Mutating a minibinder against a phosphatidylinositol-4-phosphate 5-kinase

The target is phosphatidylinositol-4-phosphate 5-kinase from Lachnospiraceae.

Target sequence: MKRNLKRLGVFLVAAVLMLTGVQGTKEVWASRQRIEYEDGDIYEGNVNDSTDQKQGKGKYFCTDGTVIAGTWKNDYLNGQGTVIYPNRDRYAGTFKNDKRNGGGTYRFRNGDTYRGKWKNDKMNGKGKYTWRNKRYVTGTWKNGKLNGIATYKNGKYKYTVGVYKGKIVKVYGRKRA

Starting binder sequence: MSELEEIKEGAKELLGMMFAFMRMDGEDPESSEVKEVVESLKDYLSDEELKELLKELVKRYREEKEQ

A model of the two together, with the target as the first chain:
């Protein structure tokens, strides 16, 4: 996640909001603000009035076409969020300090999905990858790679396979699904 | 479809999944790590099948990255 530390438009937006009827107390600045950064990035959302940091609900628009929406804490995406990437992939789930972390679903442009656990932007923990044709694999990811015992389901069967760093090392058998 | 043919299709899909993750992470599809996985598919796919699969996946990876 890209973070822009230079802010050009915050004071103008804050001044406009203050002129529209609330001045002098920070608890009345629950309204949204628009921050235009020097590189062209834009934030629209809640801002902590004491620190000028992104705080609470907001959207971030990157110049490369990335759109991020979610809960912010001290300028970092923290909590539930969504990202639309320039290539039209999408993520929806939990973030910790701008990184995908916890439960989340990544939808690839081609229709495939991963639904499962994440740690520091890597798939990590239990998960399910589903192809556009509805076949799927379930198992445990480690550092972004399927690892360990996994179940691969095609149209008729569930196969039990052993996977190490994304590589099938053994096929144990199948059962009709 | 025979069990062997279903295992072949599964292996192709798992390799395709690896390419999708590499595109998501911006990794090189022609890395030695990819080559190791492709080599492990020799038990299931002929050399010709492997070459065509890898060629198709690399082509798709580059086309999707450029869009």
């Amino acid at each position: 996640m890209k973070r822009n530390l230079k802010r050009l438009g915050v004071f103008l937006v804050a001044a406009v909001l203050m002129l529209t009827g609330v001045q002098g107390t920070k608890e009345v600045w629950a309204s949204r603000q628009r921050i235009e950064y020097e590189d062209g990035d834009i934030y629209e959302g809640n801002v902590n009035d004491s620190t000028d940091q992104k705080q609470g609900k907001g959207k971030y628009f990157c110049t490369d076409g990335t759109v991020i929406a979610g809960t912010w804490k001290n300028d970092y995406l923290n909590g539930q969020g969504t990202v639309i990437y320039p290539n039209r992939d999408r993520y929806a789930g939990t973030f910790k300090n701008d990184k995908r972390n916890g439960g989340g679903t990544y939808r690839f442009r081609n229709g495939d999905t991963y639904r499962g656990k994440w740690k520091n932007d890597k798939m990590n923990g239990k998960g399910k990858y589903t192809w556009r044709n509805k076949r799927y694999v379930t198992g445990t990811w480690k550092n972004g790679k399927l690892n360990g015992i996994a179940t691969y389901k095609n149209g008729k069967y569930k196969y039990t396979v052993g996977v190490y760093k994304g590589k099938i090392v053994k096929v144990y058998g199948r059962k009709r699904a | 479809m025979s069990e062997l043919e279903e295992i072949k299709e599964g292996a192709k899909e798992l390799l395709g999944m690896m390419f999708a993750f590499m595109r998501m992470d911006g990794e090189d599809p022609e890395s030695s790590e990819v080559k190791e996985v492709v080599e492990s598919l020799k038990d299931y796919l002929s050399d010709e099948e492997l070459k065509e699969l890898l060629k198709e996946l690399v082509k798709r990876y580059r086309e999707e990255k450029e869009q």

All structures and outcomes described here are computed predictions, and none has been tested in the laboratory.

It would seem that mutating the binder's valine 38 to alanine leaves predicted affinity for the target higher. The position lies in the second helix, and neither side chain keeps a lasting contact with the target, so the interface does not explain the gain. The smaller residue may suit the binder's own packing. This variant becomes the parent sequence, on which further mutations are made until another improves on it.

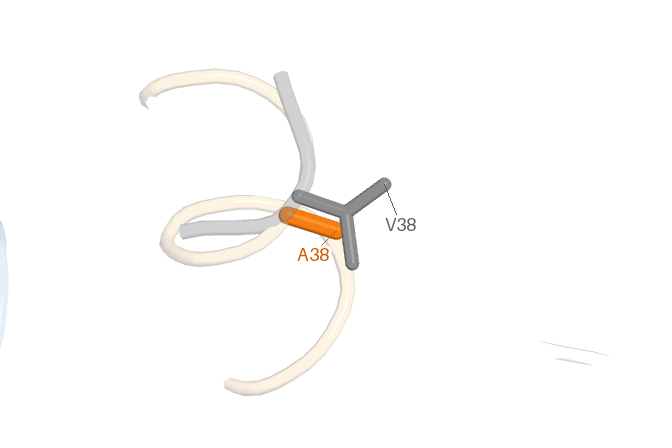
Valine 38 to alanine, with the old side chain gray and the new one orange; target residues, blue in close-ups, are too distant to appear here. Only one of the repeated predictions is pictured each time, with dashes for its possible hydrogen bonds; the text follows the consensus of the predictions, so the two can differ.

For phenylalanine 21 to aspartate, the direction of predicted binding is steeply downward. In the parent, this ring on the first helix rests among the target's Phe108, Met123, Tyr129 and Trp141. With aspartate, the binder cannot be placed reliably on the target. The likely cause is that a small, charged group neither fills this nonpolar site nor readily sheds its water to enter it. Phenylalanine stays.

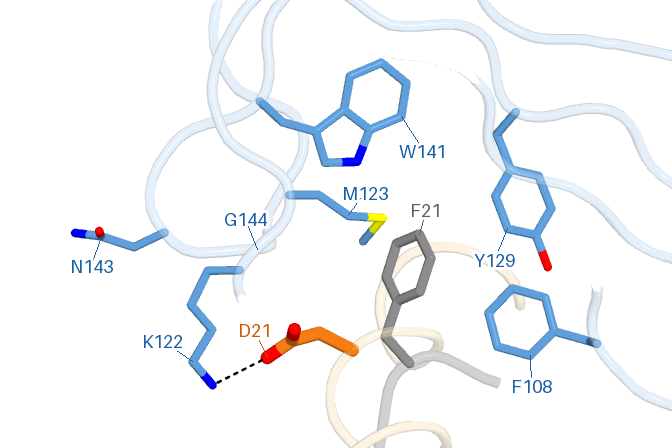
Phenylalanine 21 to aspartate, with target residues including Phe108, Met123, Tyr129 and Trp141.

Consider glutamate 13 to alanine, which tends to leave modelled binding about the same. On the first helix, Glu13 lies against the target's Trp131 and makes a backbone hydrogen bond with it, along with hydrogen bonds to Asn133 and Tyr152 and a salt bridge to Arg135. Alanine merely touches Trp131 and Tyr152, and the binder's Ile7 loses contact with target Val171. The polar network apparently adds little net stability, perhaps because water offers comparable partners. The parent is kept.

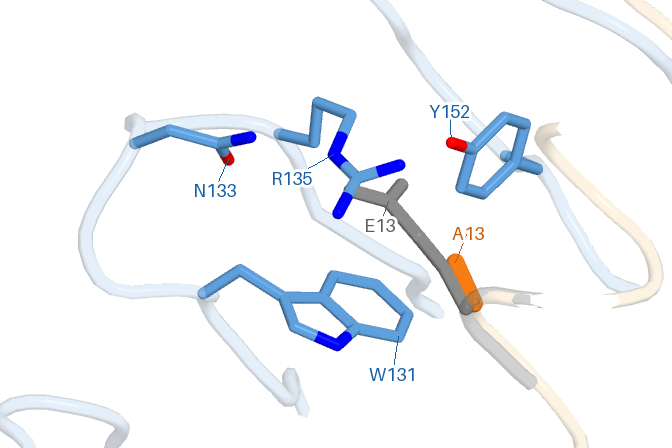
Glutamate 13 to alanine, beside the target's Trp131, Asn133, Arg135 and Tyr152.

Leucine 14 to phenylalanine, together with aspartate 25 to serine, appears to leave predicted affinity lower. Both lie in the first helix. The ring retains leucine's contacts with the target's Trp131, Val137 and Ile168 and also reaches Leu146 and Tyr152, while the binder's Met24 gains contact with target Met123. Serine, however, gives up the salt bridge to target Lys122. Either the lost charge pair or crowding by the ring could be responsible, and neither mutation is retained.

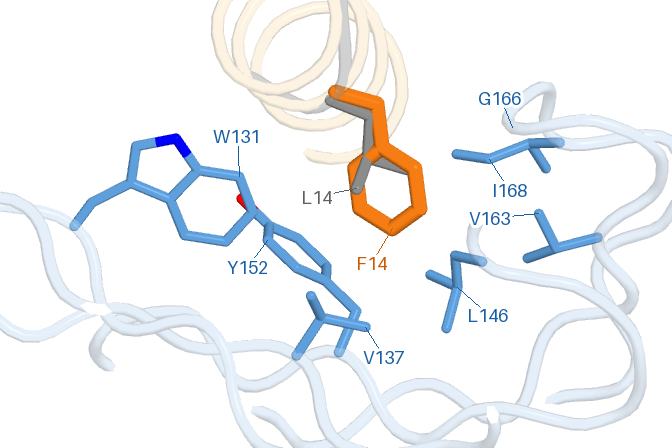
Leucine 14 to phenylalanine, with target residues including Trp131, Val137, Leu146, Tyr152 and Ile168.

With alanine 11 to leucine, predicted binding moves upward. Alanine on the first helix only grazes the target's Ile168, whereas leucine is long enough to settle against it. Elsewhere, binder Glu6 stops packing against target Tyr159, Glu13 loses its backbone hydrogen bond to target Trp131, and Leu14 parts from Ile168. The fit between two branched hydrocarbon side chains seems to outweigh these losses. Leu11 joins Ala38 in the parent sequence.

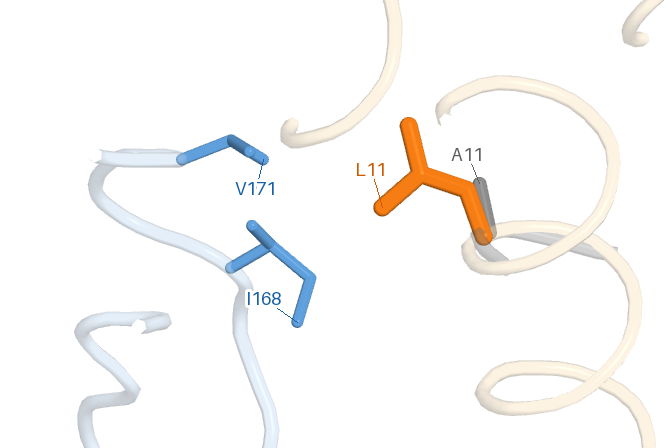
Alanine 11 to leucine, near the target's Ile168 and Val171.

Consider aspartate 25 to methionine, which greatly worsens predicted binding. Aspartate pairs with the target's Lys122, an interaction that neutral methionine cannot supply, and the variant has no dependable bound arrangement. Serine also removed this charge, at a smaller cost, although in a different background and alongside another mutation. The salt bridge therefore probably matters, with methionine's greasy bulk perhaps adding a penalty. Asp25 remains.

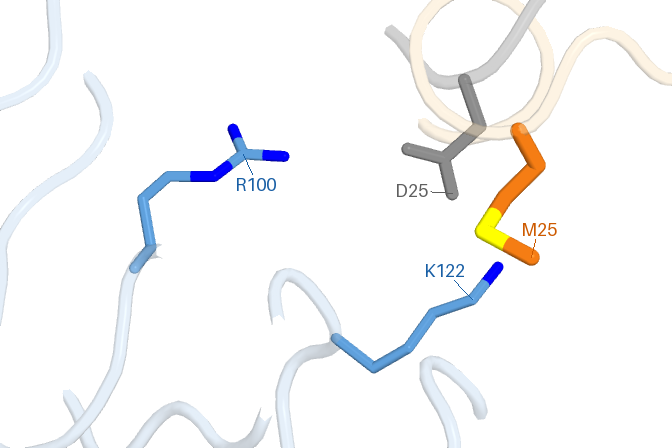
Aspartate 25 to methionine, laid onto the parent's pose near the target's Arg100 and Lys122.

It would seem that glutamate 27 to tryptophan, combined with serine 40 to aspartate, leaves computed affinity far lower. In the parent, Glu27 reaches from a loop to form a salt bridge with target Lys122. Ser40, on the second helix, lies against target Lys167 and hydrogen-bonds to the backbone of Ile168. The variant's placement is too uncertain to reveal new contacts. Tryptophan removes a charge and aspartate lacks serine's hydroxyl donor, so either could do the damage. Both are discarded.

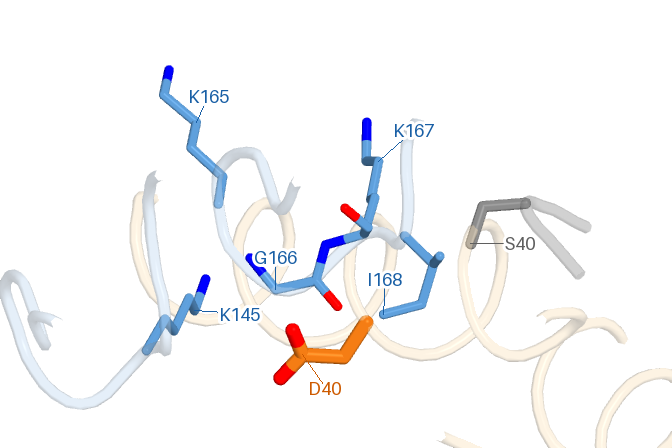
Serine 40 to aspartate, laid onto the parent's pose near target residues including Lys167 and Ile168.

Phenylalanine 21 to aspartate, now made in the parent carrying Leu11, sends predicted binding sharply downward. The ring that meets the target's Phe108, Met123, Tyr129 and Trp141 is removed, and again no trustworthy complex emerges. Better packing at position 11 evidently cannot substitute for this aromatic anchor, and the parent stands.

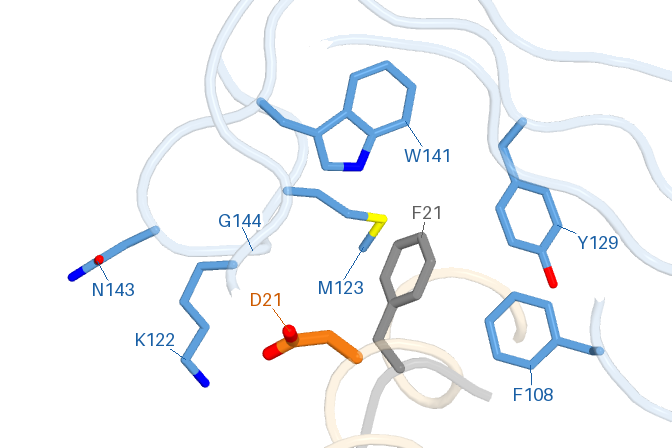
Phenylalanine 21 to aspartate, among target residues including Phe108, Met123, Tyr129 and Trp141.

Take alanine 20 to leucine, which is predicted to worsen binding severely. Both side chains contact the target's Phe108 from the first helix, so the added bulk finds no new partner. Binder Met17 loses target Trp141, although Leu14 and Glu36 gain packing against target Ile168 and Lys167, respectively. A plausible reading is that alanine lets the helix sit close, while leucine props it out of position. Ala20 is kept.

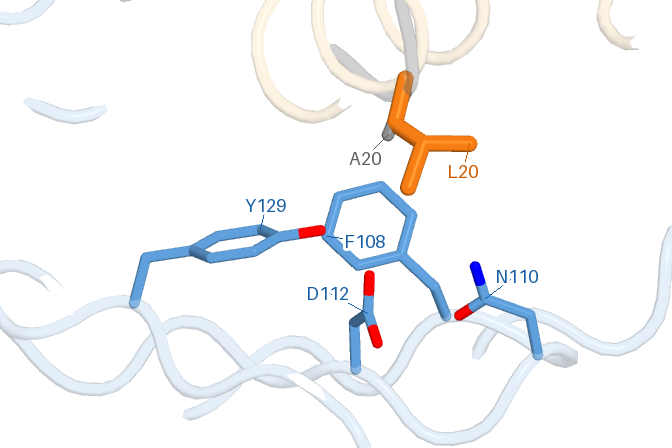
Alanine 20 to leucine, beside the target's Phe108, Asn110, Asp112 and Tyr129.

Glutamate 3 to tryptophan seems to leave modelled affinity lower. Near the start of the first helix, glutamate both lies along the target's Arg174 and pairs with its charge. Tryptophan preserves only the packing, suggesting that an aromatic face is an inadequate replacement for the salt bridge. Binder Met17 also loses target Trp141, while Leu14 regains target Ile168. The mutation is dropped.

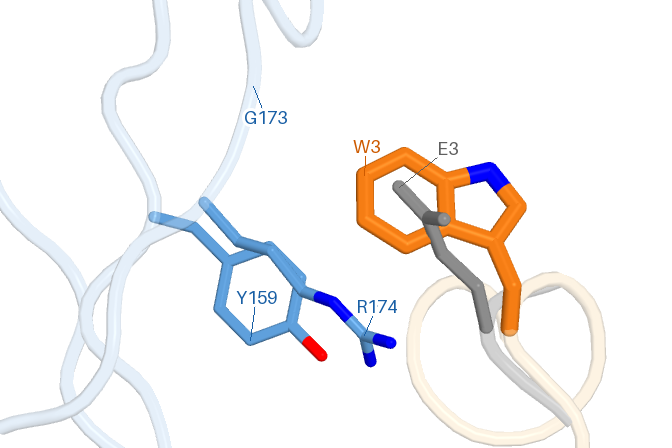
Glutamate 3 to tryptophan, near the target's Tyr159, Gly173 and Arg174.

For glutamate 13 to aspartate, predicted binding shows no clear movement. The shorter acid keeps the salt bridge to target Arg135 and the hydrogen bond to Tyr152, and rests against Trp131 and Tyr152, but no longer bonds to Asn133. As with alanine, the exact polar network seems dispensable. The parent retains Glu13.

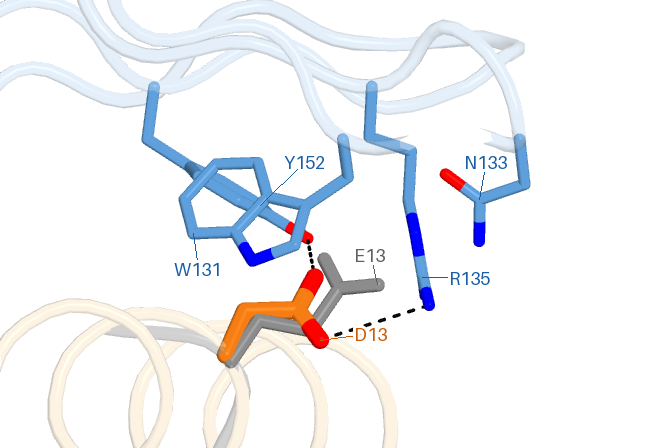
Glutamate 13 to aspartate, beside the target's Trp131, Asn133, Arg135 and Tyr152.

Consider methionine 17 to leucine, which weakens computed binding by a large margin. From the first helix, methionine extends among the target's Tyr129, Trp131, Val137 and Trp141. Leucine reaches only Tyr129 and Trp131, and the binder's Leu14 loses its hold on Trp131. Since both residues are hydrophobic, shape is the likely issue: a flexible, unbranched chain can reach where a shorter, forked one cannot. Met17 stays.

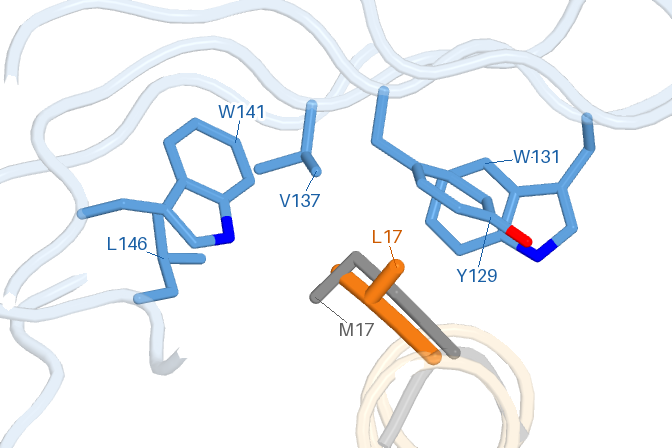
Methionine 17 to leucine, among the target's Tyr129, Trp131, Val137, Trp141 and Leu146.

It would seem that glutamate 3 to tyrosine, with isoleucine 7 to glycine, leaves predicted affinity much lower. Like tryptophan, tyrosine touches target Arg174 without a salt bridge. Glycine abandons isoleucine's contacts with target Tyr159 and Val171 and may also loosen the first helix. Binder Glu6 and Tyr44 lose packing against target Tyr157 and Val171, respectively, though Leu14 regains target Ile168. Both mutations plausibly contribute, and neither is carried forward.

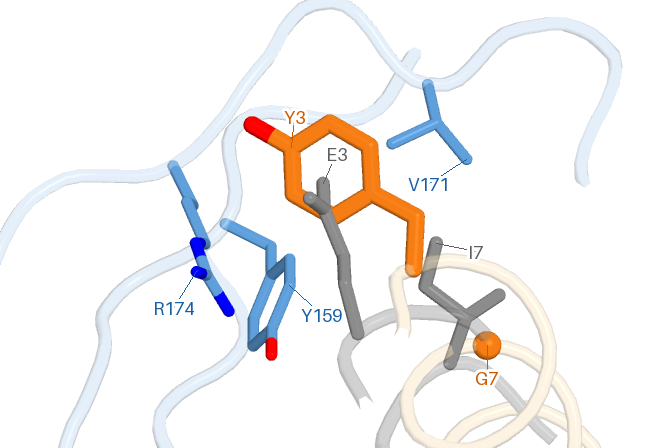
Glutamate 3 to tyrosine and isoleucine 7 to glycine, with the target's Tyr159, Val171 and Arg174.

For glutamate 36 to glutamine together with serine 40 to alanine, the predicted direction of binding is strongly downward. On the second helix, glutamine replaces a salt bridge to target Lys167 with a hydrogen bond and packing. Alanine loses serine's contact with Lys167 and its hydrogen bond to the target backbone at Ile168, and only brushes Ile168 and Val169. Binder Leu14 regains Ile168. This target strand appears to need specific polar partners, though the two effects cannot be separated. The parent is unchanged.

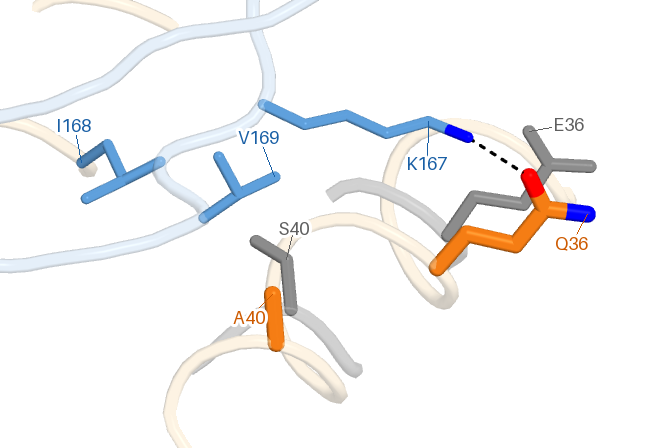
Serine 40 to alanine and glutamate 36 to glutamine, with the target's Lys167, Ile168 and Val169.

Take methionine 17 to valine, which greatly worsens modelled binding. Like leucine, valine meets the target's Tyr129 and Trp131 but falls short of Val137 and Trp141. Binder Glu13 loses its bond to target Asn133, and Leu14 its contact with Trp131. New packing by the binder's Phe21, Glu33 and Ser40 does not compensate. Both branched replacements thus point to a need for methionine's reach, and Met17 is retained.

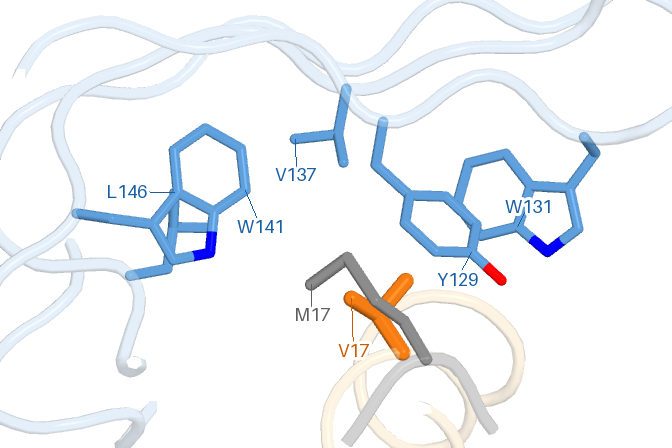
Methionine 17 to valine, among the target's Tyr129, Trp131, Val137, Trp141 and Leu146.

Leucine 4 to glutamate, paired with methionine 18 to phenylalanine, appears to leave predicted affinity higher. Neither original residue, both on the first helix, consistently touches the target. Nor does Glu4, and Phe18 only skims target Lys145. Elsewhere, binder Leu11 gains packing against target Val171, and Ser40 against target Ile168. The benefit may come from a subtle reseating of the helices, but it cannot be assigned to either mutation alone. Both enter the parent sequence.

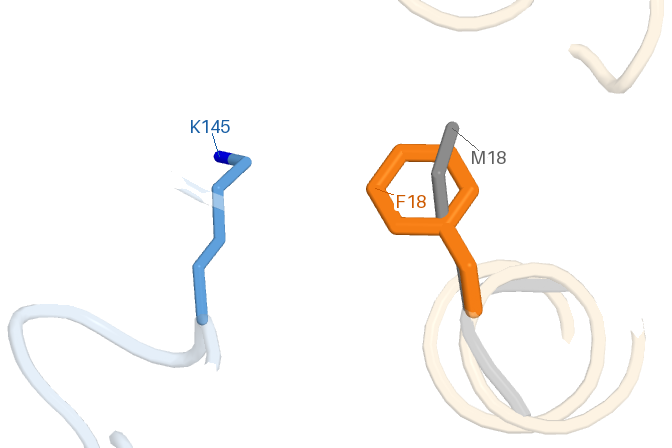
Methionine 18 to phenylalanine, near the target's Lys145.

With glutamate 13 to leucine and tyrosine 44 to glutamine, predicted binding moves far downward. Leucine trades glutamate's side-chain bonds for packing against target Trp131, Arg135 and Tyr152, plus a backbone hydrogen bond to Trp131. Tyr44, in a binder loop, rests on target Val171 and hydrogen-bonds to its backbone, whereas glutamine makes no lasting contact. Among other shifts, binder Glu6 loses its salt bridge to target Arg174 and gains a bond to Asn154. The earlier tolerance at position 13 casts suspicion on the loss of tyrosine, but leucine is untested alone. Neither mutation is kept.

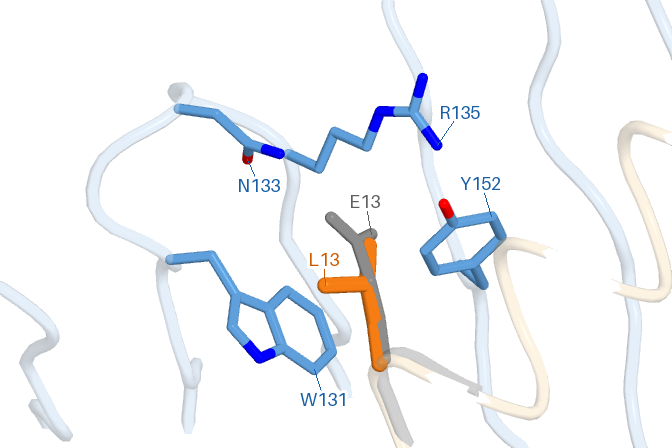
Glutamate 13 to leucine, beside the target's Trp131, Asn133, Arg135 and Tyr152.

Consider leucine 11 to isoleucine with alanine 38 to valine, a pair that tends to worsen predicted binding. Isoleucine keeps contact with target Ile168 but misses Val171. Binder Ser40 stops packing against Ile168, while Leu14 gains that contact and Met17 gains target Trp131. Position 38 remains clear of the target, yet valine there undoes an earlier improvement, so the decline need not come from isoleucine alone. The parent is retained.

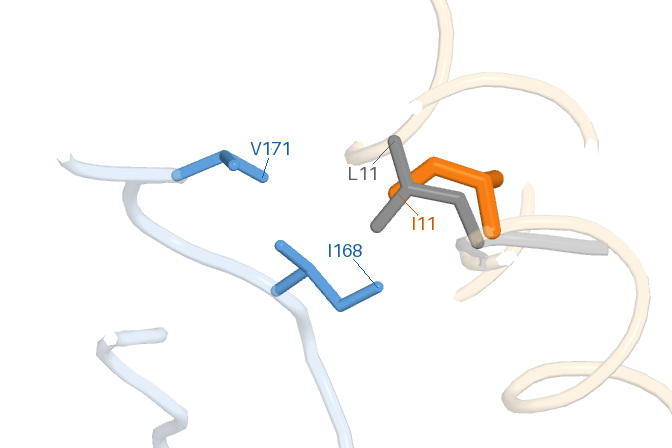
Leucine 11 to isoleucine, near the target's Ile168 and Val171.

The best design overall carries leucine 4 to glutamate, alanine 11 to leucine, methionine 18 to phenylalanine and valine 38 to alanine. It is predicted to bind far better than the starting binder, and its interface is modelled with confidence.

Final binder sequence: MSEEEEIKEGLKELLGMFFAFMRMDGEDPESSEVKEVAESLKDYLSDEELKELLKELVKRYREEKEQ

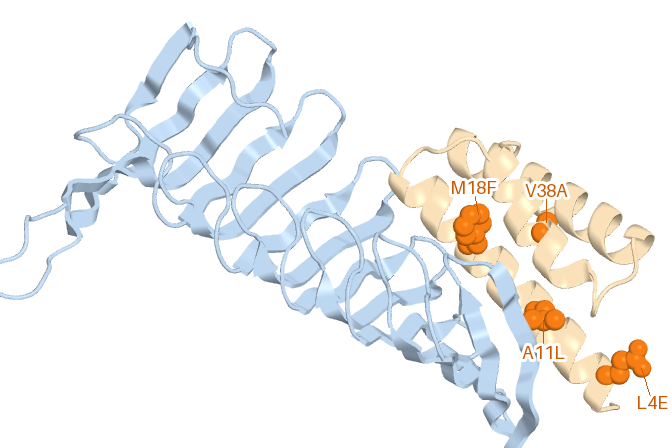
The whole final complex, with the target pale blue, the binder pale orange and the side chains that differ from the start as orange spheres.

The predictions favor a binder whose first helix lays closely fitted nonpolar side chains across the target's strands. Position 21 calls for an aromatic ring against target Phe108, Met123, Tyr129 and Trp141, position 17 for methionine's long, flexible chain, and position 20 for a small residue beside Phe108. Leucine at 11 covers target Ile168 and Val171. The binder's Ile7, Leu14 and Met24 extend this surface, although their separate contributions are untested.

Around that core, the predictions favor acids at binder positions 3 and 25, facing target Arg174 and Lys122. Paired mutations suggest, less firmly, keeping the binder's Glu36 opposite target Lys167, and its Ser40 and Tyr44 as hydrogen-bond partners for the target backbone. Position 13 accepts alanine or aspartate despite its elaborate contacts, while Ala38 and the combination of Glu4 and Phe18 help with little or no direct contact. The changes to avoid are charge at 21, shorter branched residues at 17, added bulk at 20, and removal of the acids at 3 and 25.